# Reading a Binder Interface, Swap by Swap

The surface covered here is a shallow patch built from helices and loops, mixing acidic side chains with exposed aromatic and greasy ones. It belongs to the gamma-glutamylcyclotransferase AIG2-like domain-containing protein from Gammaproteobacteria. The binder is a minibinder of 94 residues. Nothing here was measured at the bench: every structure and every effect on binding is a computed prediction.

Target sequence: MERLFIYGSLGPGRKNHHVVEVIPGIWEAATAKGKLQYEGWGAELGFPGFVPVQDGEDGEEVQGFLLSSEELSAYWAILDEFEGSEYERIEITVKTENGEIVTASIYSLRQLNT

Starting binder: MSEEARERVRRHMRKRLERGEEKLRAFVEEGISPTDLLIAELAQVVFTLEELGYPEYERAYDEFREAKRRGASREEIERLAEEVIRRFREGLER

Binder helix 1 runs past the target's Glu44, Leu45, Trp41 and Glu81. Helix 2 lies over target Ala77, Ile78, Glu81 and Phe82, then reaches Lys15, Leu45 and Phe47. Helix 3 adds contacts to target His18 and Lys15. Each step below starts from the running best, and a swap is kept only if the prediction improves.

## 1. p.Ala5Pro + p.Arg19Lys + p.Phe47Tyr

Q: What do two swaps in helix 1 and one in helix 2 do together?

A: They are predicted to be harmless, with computed binding about level, so the running best stays. Pro5 still packs against target Glu44, and Lys19 keeps the salt bridge to target Glu81. Tyr47 holds target Lys15 and Phe47 and adds Ser9. Keeping charge and aromaticity probably explains the small effect.

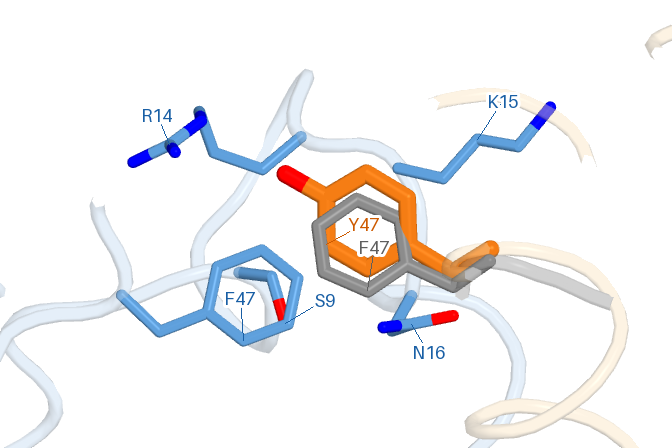
p.Phe47Tyr in the binder, old side chain gray and new one orange, with target Ser9, Lys15 and Phe47 in blue. Each close-up shows one of several predicted models, with close polar atoms joined by dashes; the description keeps to bonds found in a majority of the models.

## 2. p.Arg19His + p.Gln44Met + p.Tyr61Met

Q: What if three polar contact residues, one on each of helices 1 to 3, are replaced?

A: Computed binding goes down, and the running best is unchanged. Arg19 had a salt bridge to target Glu81, Gln44 a hydrogen bond to the backbone of target Phe82, and Tyr61 a hydrogen bond to target His18. The model finds no reliable placement for the variant, so its new contacts can't be read. Methionine's side chain is a poor substitute for those hydrogen bonds, a likely part of the loss.

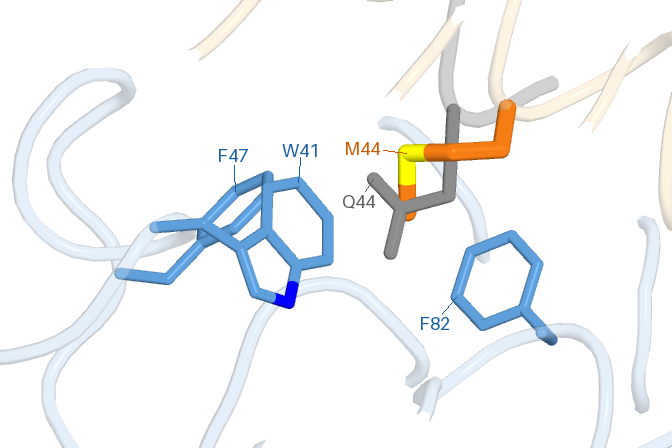
p.Gln44Met in the binder, near target Trp41, Phe47 and Phe82.

## 3. p.His12Phe + p.Glu51Ile + p.Arg65Lys

Q: How does the binder take a new residue on each of helices 1, 2 and 3?

A: Badly: computed binding goes down by a large margin, and none of the three is kept. Before the swaps, His12 packs on target Trp41, Glu51 on target Leu45 and Arg65 on target His18. Afterwards the docking is too uncertain to interpret. The old contacts alone don't show which swap does the damage.

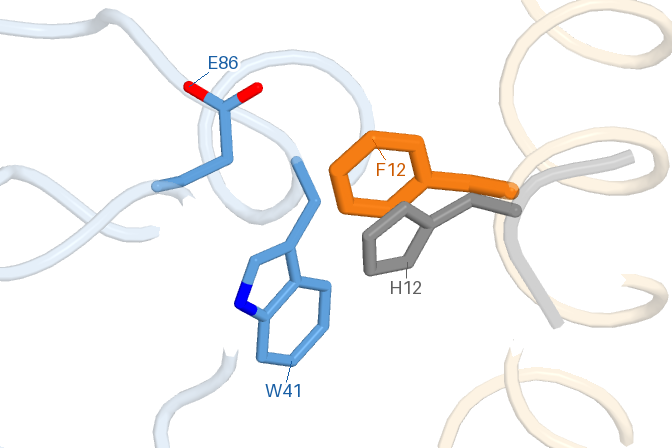
p.His12Phe in the binder, near target Trp41 and Glu86.

## 4. p.Glu41Arg + p.Phe47Tyr + p.Leu52Asp

Q: Binder Glu41 sits close to target Glu81, two like charges. Does reversing the binder's charge help, alongside two more helix 2 swaps?

A: This set is predicted to be strongly harmful, and the running best stands. Arginine could in principle attract target Glu81, but no trustworthy pose shows it doing so. Leu52 had no steady target contact; putting a charge in place of a greasy residue may disturb the binder itself.

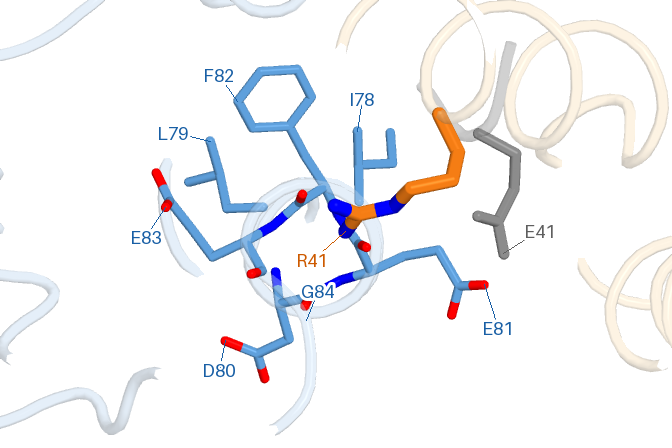
p.Glu41Arg in the binder, laid onto the earlier design's pose, near target Ile78, Glu81 and Phe82.

## 5. p.Arg8Asn + p.Phe47Trp + p.Glu51Val

Q: What follows from removing a charge in helix 1 and enlarging an aromatic in helix 2, with valine at position 51?

A: Computed binding barely moves, so the swaps are not adopted. Asn8 loses the salt bridge that Arg8 made with target Glu44. Trp47 keeps target Lys15 and Phe47 and reaches Ser9, while Val51 still packs on target Leu45. The gains and the loss may roughly cancel.

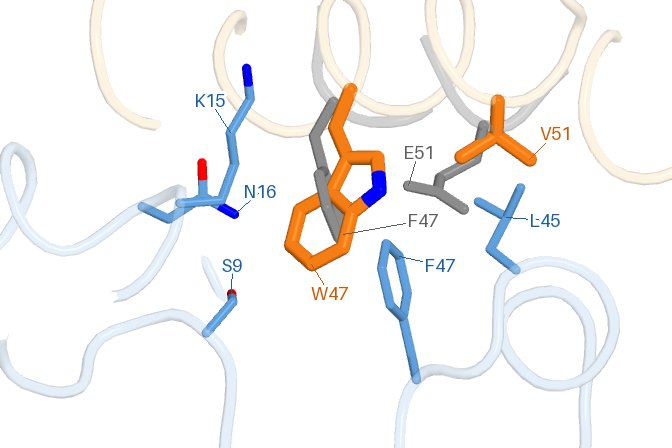
p.Phe47Trp and p.Glu51Val in the binder, near target Ser9, Lys15, Leu45 and Phe47.

## 6. p.Met13Phe + p.Glu51Trp

Q: Can larger aromatics serve at Met13 in helix 1 and Glu51 in helix 2?

A: The pair is predicted to be harmful, and the running best carries on without it. Met13 packs on target Trp41 and Glu51 on target Leu45; with the aromatics in place, the model no longer commits to a binding position. Extra bulk may fit poorly here, though the two swaps can't be separated.

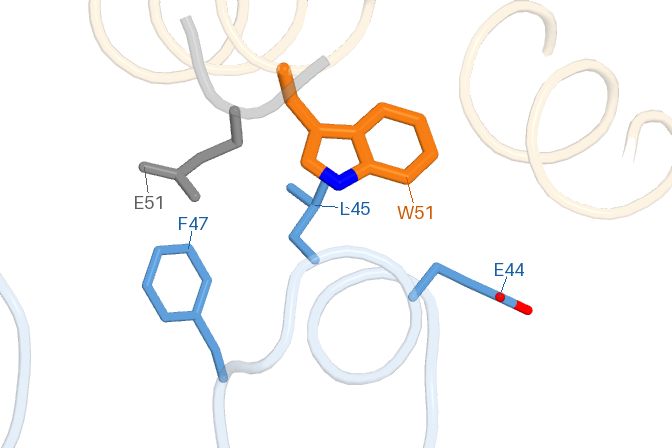
p.Glu51Trp in the binder, near target Glu44, Leu45 and Phe47.

## 7. p.Glu41Asn + p.Phe47Met + p.Glu50Asp

Q: What if binder position 41 becomes neutral rather than positive, with two further swaps along helix 2?

A: Computed binding goes up, and all three swaps join the running best. Asn41 now hydrogen-bonds to target Glu81, where Glu41 had set like charges side by side. Met47 keeps the packing on target Lys15 and Phe47, and Asp50 keeps the salt bridge to Lys15. Relief of the charge clash is a plausible reason, but the swaps were made together.

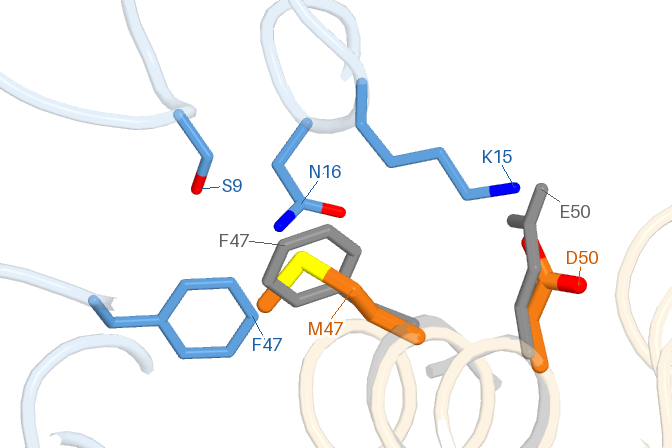
p.Phe47Met and p.Glu50Asp in the binder, near target Ser9, Lys15, Asn16 and Phe47.

## 8. p.Met1Phe + p.Ala40Met

Q: What do bigger side chains do at the binder's first residue and at Ala40 in helix 2?

A: Computed binding goes down sharply, and both swaps are dropped. Met1 had packed on target Glu44 and Leu45, and small Ala40 on target Glu81 and Phe82. No dependable pose remains. A long methionine may be too large where alanine sits close against the target.

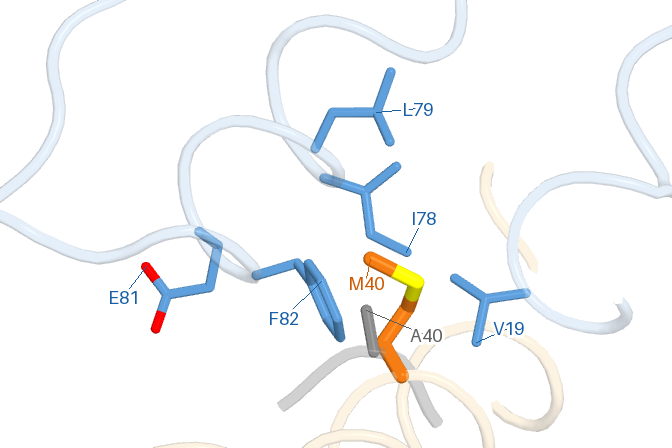
p.Ala40Met in the binder, near target Val19, Ile78, Glu81 and Phe82.

## 9. p.Ser33Asp + p.Asp36Glu + p.Thr48Val

Q: What comes of one swap in the loop before helix 2 and two within that helix?

A: The trio is predicted to be helpful and enters the running best. Residue 33 touches nothing on the target before or after, and Glu36 packs on target Ile78 just as Asp36 did. Val48 keeps target Leu45 and gains Trp41. Valine's nonpolar side chain suits those two neighbors, which may account for some of the gain.

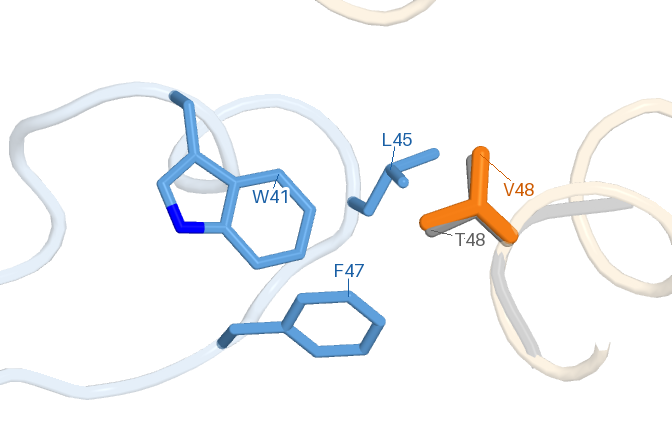
p.Thr48Val in the binder, near target Trp41, Leu45 and Phe47.

## 10. p.His12Met + p.Ala40Val + p.Glu51Val

Q: Does a modest enlargement at Ala40 work, combined with swaps at His12 and Glu51?

A: The prediction is strongly harmful, and the running best keeps its own residues. His12 had been packing on target Trp41 and Glu86, Ala40 on Phe82, and Glu51 on Leu45 and Phe47. The variant has no settled pose. Added size at position 40 is again a candidate cause, not an isolated one.

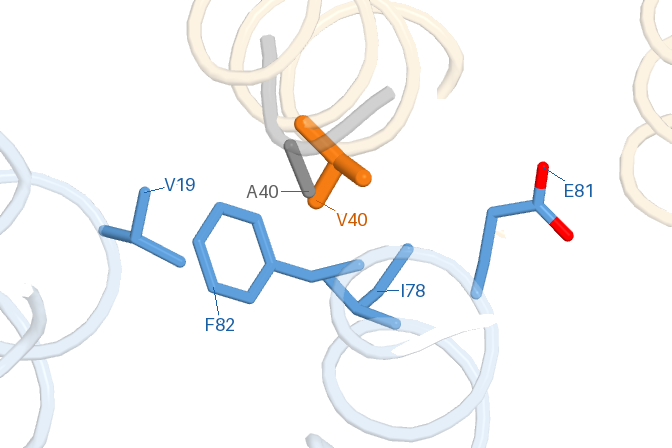
p.Ala40Val in the binder, near target Val19, Ile78, Glu81 and Phe82.

## 11. p.Val48Asn + p.Glu58Phe

Q: What if Val48 in helix 2 turns polar and Glu58 in helix 3 loses its charge?

A: Computed binding falls a long way, so neither swap is carried forward. Val48 packs on target Trp41 and Leu45, and Glu58 forms a salt bridge with target Lys15. Asparagine is a poorer match for a greasy surface, and phenylalanine cannot pair with a positive charge. Either loss could contribute.

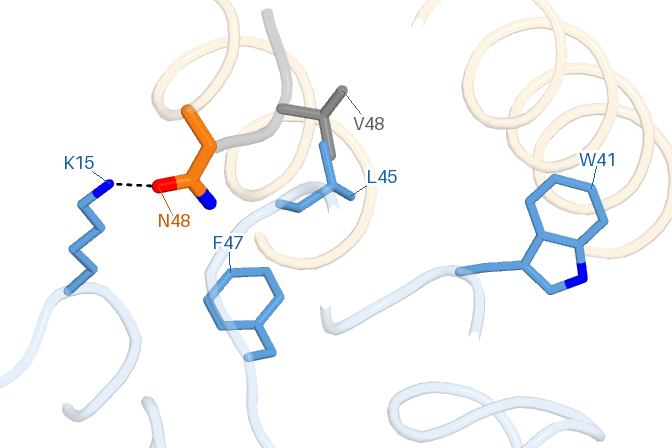
p.Val48Asn in the binder, near target Lys15, Trp41, Leu45 and Phe47.

## 12. p.Lys23Gly + p.Glu36Gln + p.Arg65Lys

Q: How much rests on Lys23 in helix 1, Glu36 in helix 2 and Arg65 in helix 3?

A: Enough that computed binding goes down, leaving the running best as it was. Gly23 has no side chain to replace the salt bridge between Lys23 and target Glu81. Gln36 still packs on target Ile78, and Lys65 on target His18. The lost charge pair is the clearest change, though Leu37 and Ala43 also give up contacts.

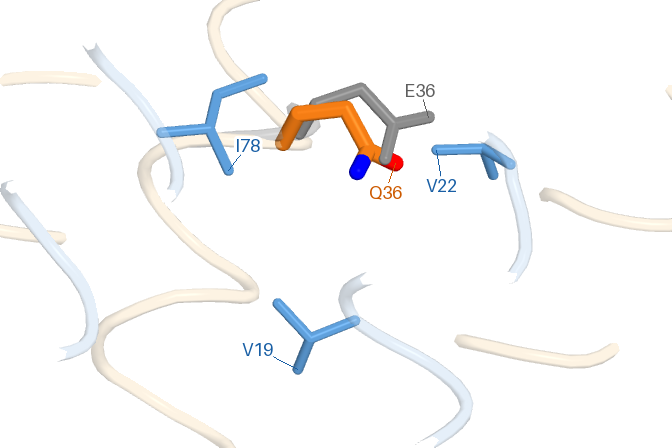
p.Glu36Gln in the binder, near target Val19, Val22 and Ile78.

## 13. p.Asn41Gly + p.Leu42Phe + p.Tyr54His

Q: What happens when Asn41 is stripped to glycine, with swaps at two positions that have no steady target contact?

A: Together these are predicted to be severely harmful, and the running best holds. Gly41 hardly meets target Glu81, where Asn41 had both packed and hydrogen-bonded. Salt bridges from binder Arg8 to target Glu44 and from Glu58 to Lys15 vanish too. Losing the asparagine side chain probably hurts, but the wider losses suggest a more general shift.

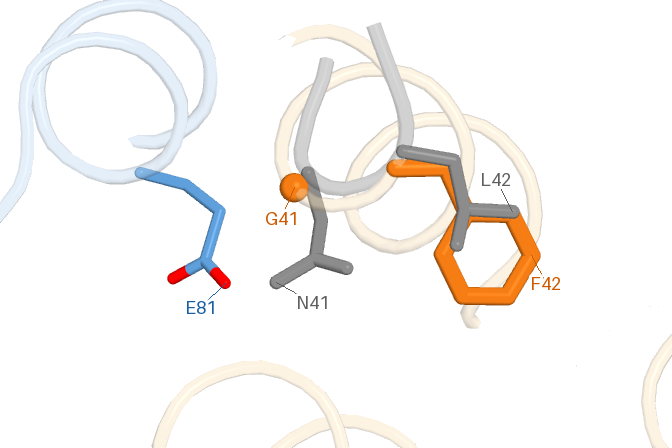
p.Asn41Gly and p.Leu42Phe in the binder, near target Glu81.

## 14. p.Arg8Met + p.Glu51Ser + p.Tyr61Glu

Q: Can Arg8, Glu51 and Tyr61, one on each of helices 1 to 3, all be exchanged?

A: Computed binding drops heavily, and the running best is untouched. Arg8 had a salt bridge to target Glu44, Glu51 packed on Leu45 and Phe47, and Tyr61 hydrogen-bonded to and packed on His18. The new pose is unreliable. Loss of the aromatic ring facing His18 may matter, but no single swap can be blamed.

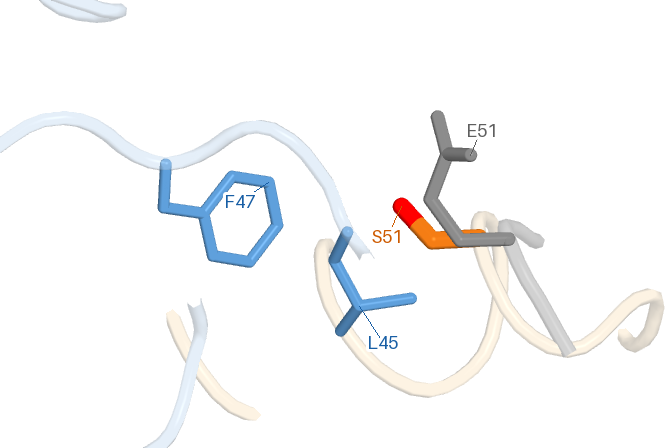
p.Glu51Ser in the binder, near target Leu45 and Phe47.

## 15. p.Arg19Ala + p.Gln44Arg + p.Glu51Asp

Q: Does a positive charge at position 44 pay off while Arg19 loses its own and Glu51 is shortened?

A: No; computed binding goes down, and the running best remains. Arg44 gains a salt bridge to target Glu83 and still packs on Trp41 and Phe82, but the hydrogen bond to the backbone of Phe82 disappears. Ala19 cannot pair with target Glu81, and Asp51 no longer reaches Phe47. The new charge pair seems not to cover these losses.

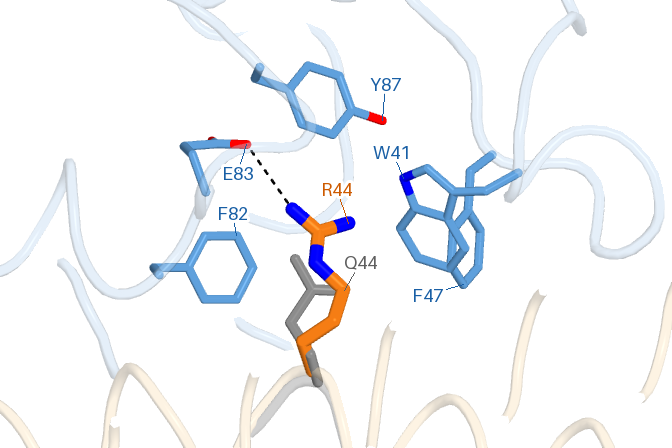
p.Gln44Arg in the binder, near target Trp41, Phe82 and Glu83.

## 16. p.Ile39Phe + p.Asn41Ile + p.Met47Phe

Q: Would more nonpolar bulk along helix 2 improve the fit?

A: The predicted effect is harmful, so the running best keeps Ile39, Asn41 and Met47. Contacts actually increase in places: Phe39 packs on target His18 and Val19, and Phe47 adds Asn16. Ile41, however, only packs on target Glu81, with no hydrogen bond. A greasy side chain beside that charge may outweigh the extra packing.

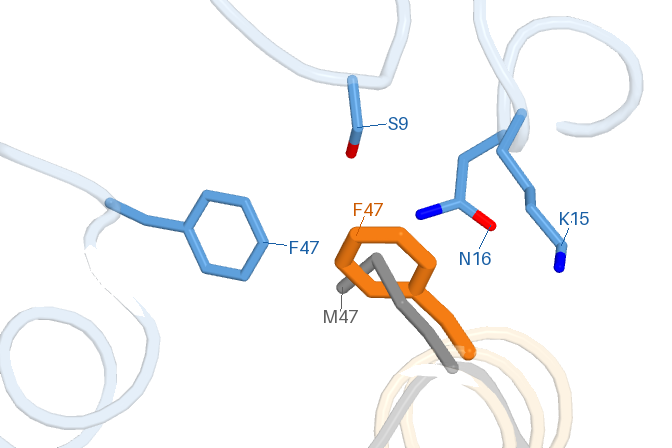
p.Met47Phe in the binder, near target Ser9, Lys15, Asn16 and Phe47.

## 17. p.Pro34Asn + p.Val46Ala

Q: Can swaps away from the target matter, one in the loop before helix 2 and one within it?

A: They can: computed binding goes up, and both are carried forward. Neither residue has a steady target contact before or after. Ala40 regains packing on target Glu81, but that hardly explains the result. An effect on the binder's own structure is possible, not shown.

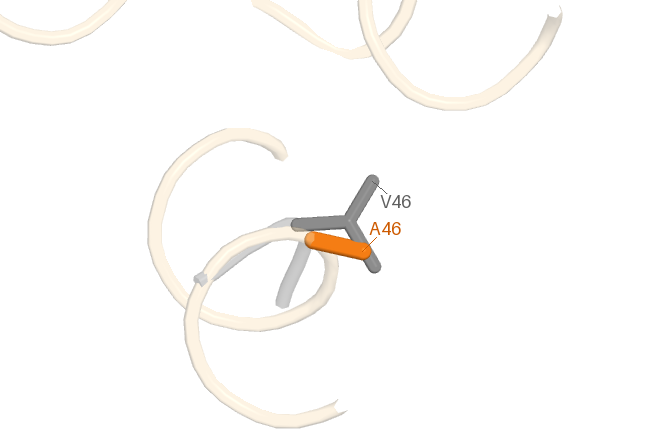
p.Val46Ala in the binder, with no target residue close enough to be drawn.

## 18. p.Phe64Leu + p.Glu93Ser

Q: And two swaps in helices 3 and 4, also off the interface?

A: These look harmless, with computed binding about unchanged, so the running best stays. Neither position steadily meets the target. Around target His18, Tyr61 trades its hydrogen bond for packing while Arg65 gains a hydrogen bond, and His12 loses one to target Trp41. Such small exchanges may balance out.

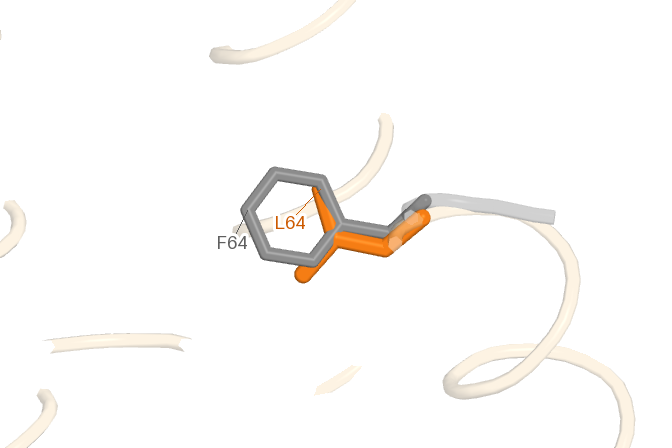
p.Phe64Leu in the binder, with no target residue close enough to be drawn.

## 19. p.Arg16Ile + p.Leu37Tyr + p.Tyr61Trp

Q: What if Arg16, Leu37 and Tyr61, contact residues on three helices, all change?

A: Computed binding goes down greatly, and the swaps are rejected. Arg16 hydrogen-bonds to the backbone of target Glu81 and Phe82, which isoleucine's side chain cannot do. Leu37 packs on target Ile78 and Glu81, and Tyr61 hydrogen-bonds to His18. With no firm pose, the shares of the three stay unknown.

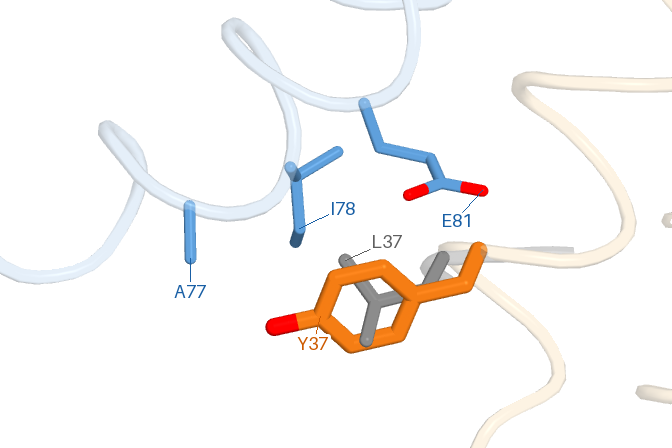
p.Leu37Tyr in the binder, near target Ala77, Ile78 and Glu81.

## The overall best

The best design is the running best after step 17, carrying the swaps from steps 7, 9 and 17. Its computed binding is far better than the starting design's, and its interface is predicted with confidence.

Final binder: MSEEARERVRRHMRKRLERGEEKLRAFVEEGIDNTELLIANLAQVAMVLDELGYPEYERAYDEFREAKRRGASREEIERLAEEVIRRFREGLER

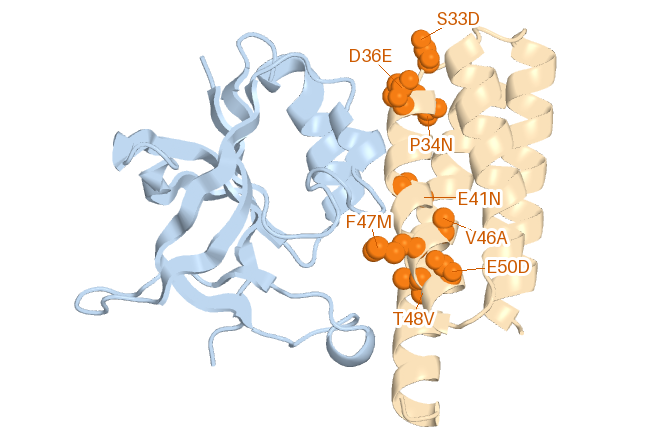
The whole final complex, target pale blue and binder pale orange, with side chains that differ from the start shown as orange spheres.

## What this target wants from a binder

The predictions favor a helix 2 that changes character along its length. Near target Ile78, Glu81 and Phe82, they favor leucine at 37, small alanine at 40, and a neutral hydrogen-bonding asparagine at 41; glutamate, arginine, glycine and isoleucine at 41 all belong to weaker designs. Glutamine at 44 suits the Phe82 backbone. Further along, valine at 48 fits Trp41 and Leu45, and an acid at 50 pairs with Lys15. Position 47 tolerates aromatics, though methionine is in the best design.

On helix 1, Arg16 is worth keeping for its backbone hydrogen bonds, and His12 and Met13 for Trp41. A positive charge at 19 or 23 can answer Glu81, although neither contact is steady in the final model. On helix 3, Glu58 serves Lys15 and Tyr61 serves His18.

What to avoid is bulk at 40, an acid facing Glu81, and loss of polar groups that already have partners. Glu51 is best left alone: one valine variant was harmless, but every other set that changed it lost ground. Most swaps were tested in groups, so these are leanings, not proofs. Step 17 adds a caution: residues that never touch the target can still shift the prediction.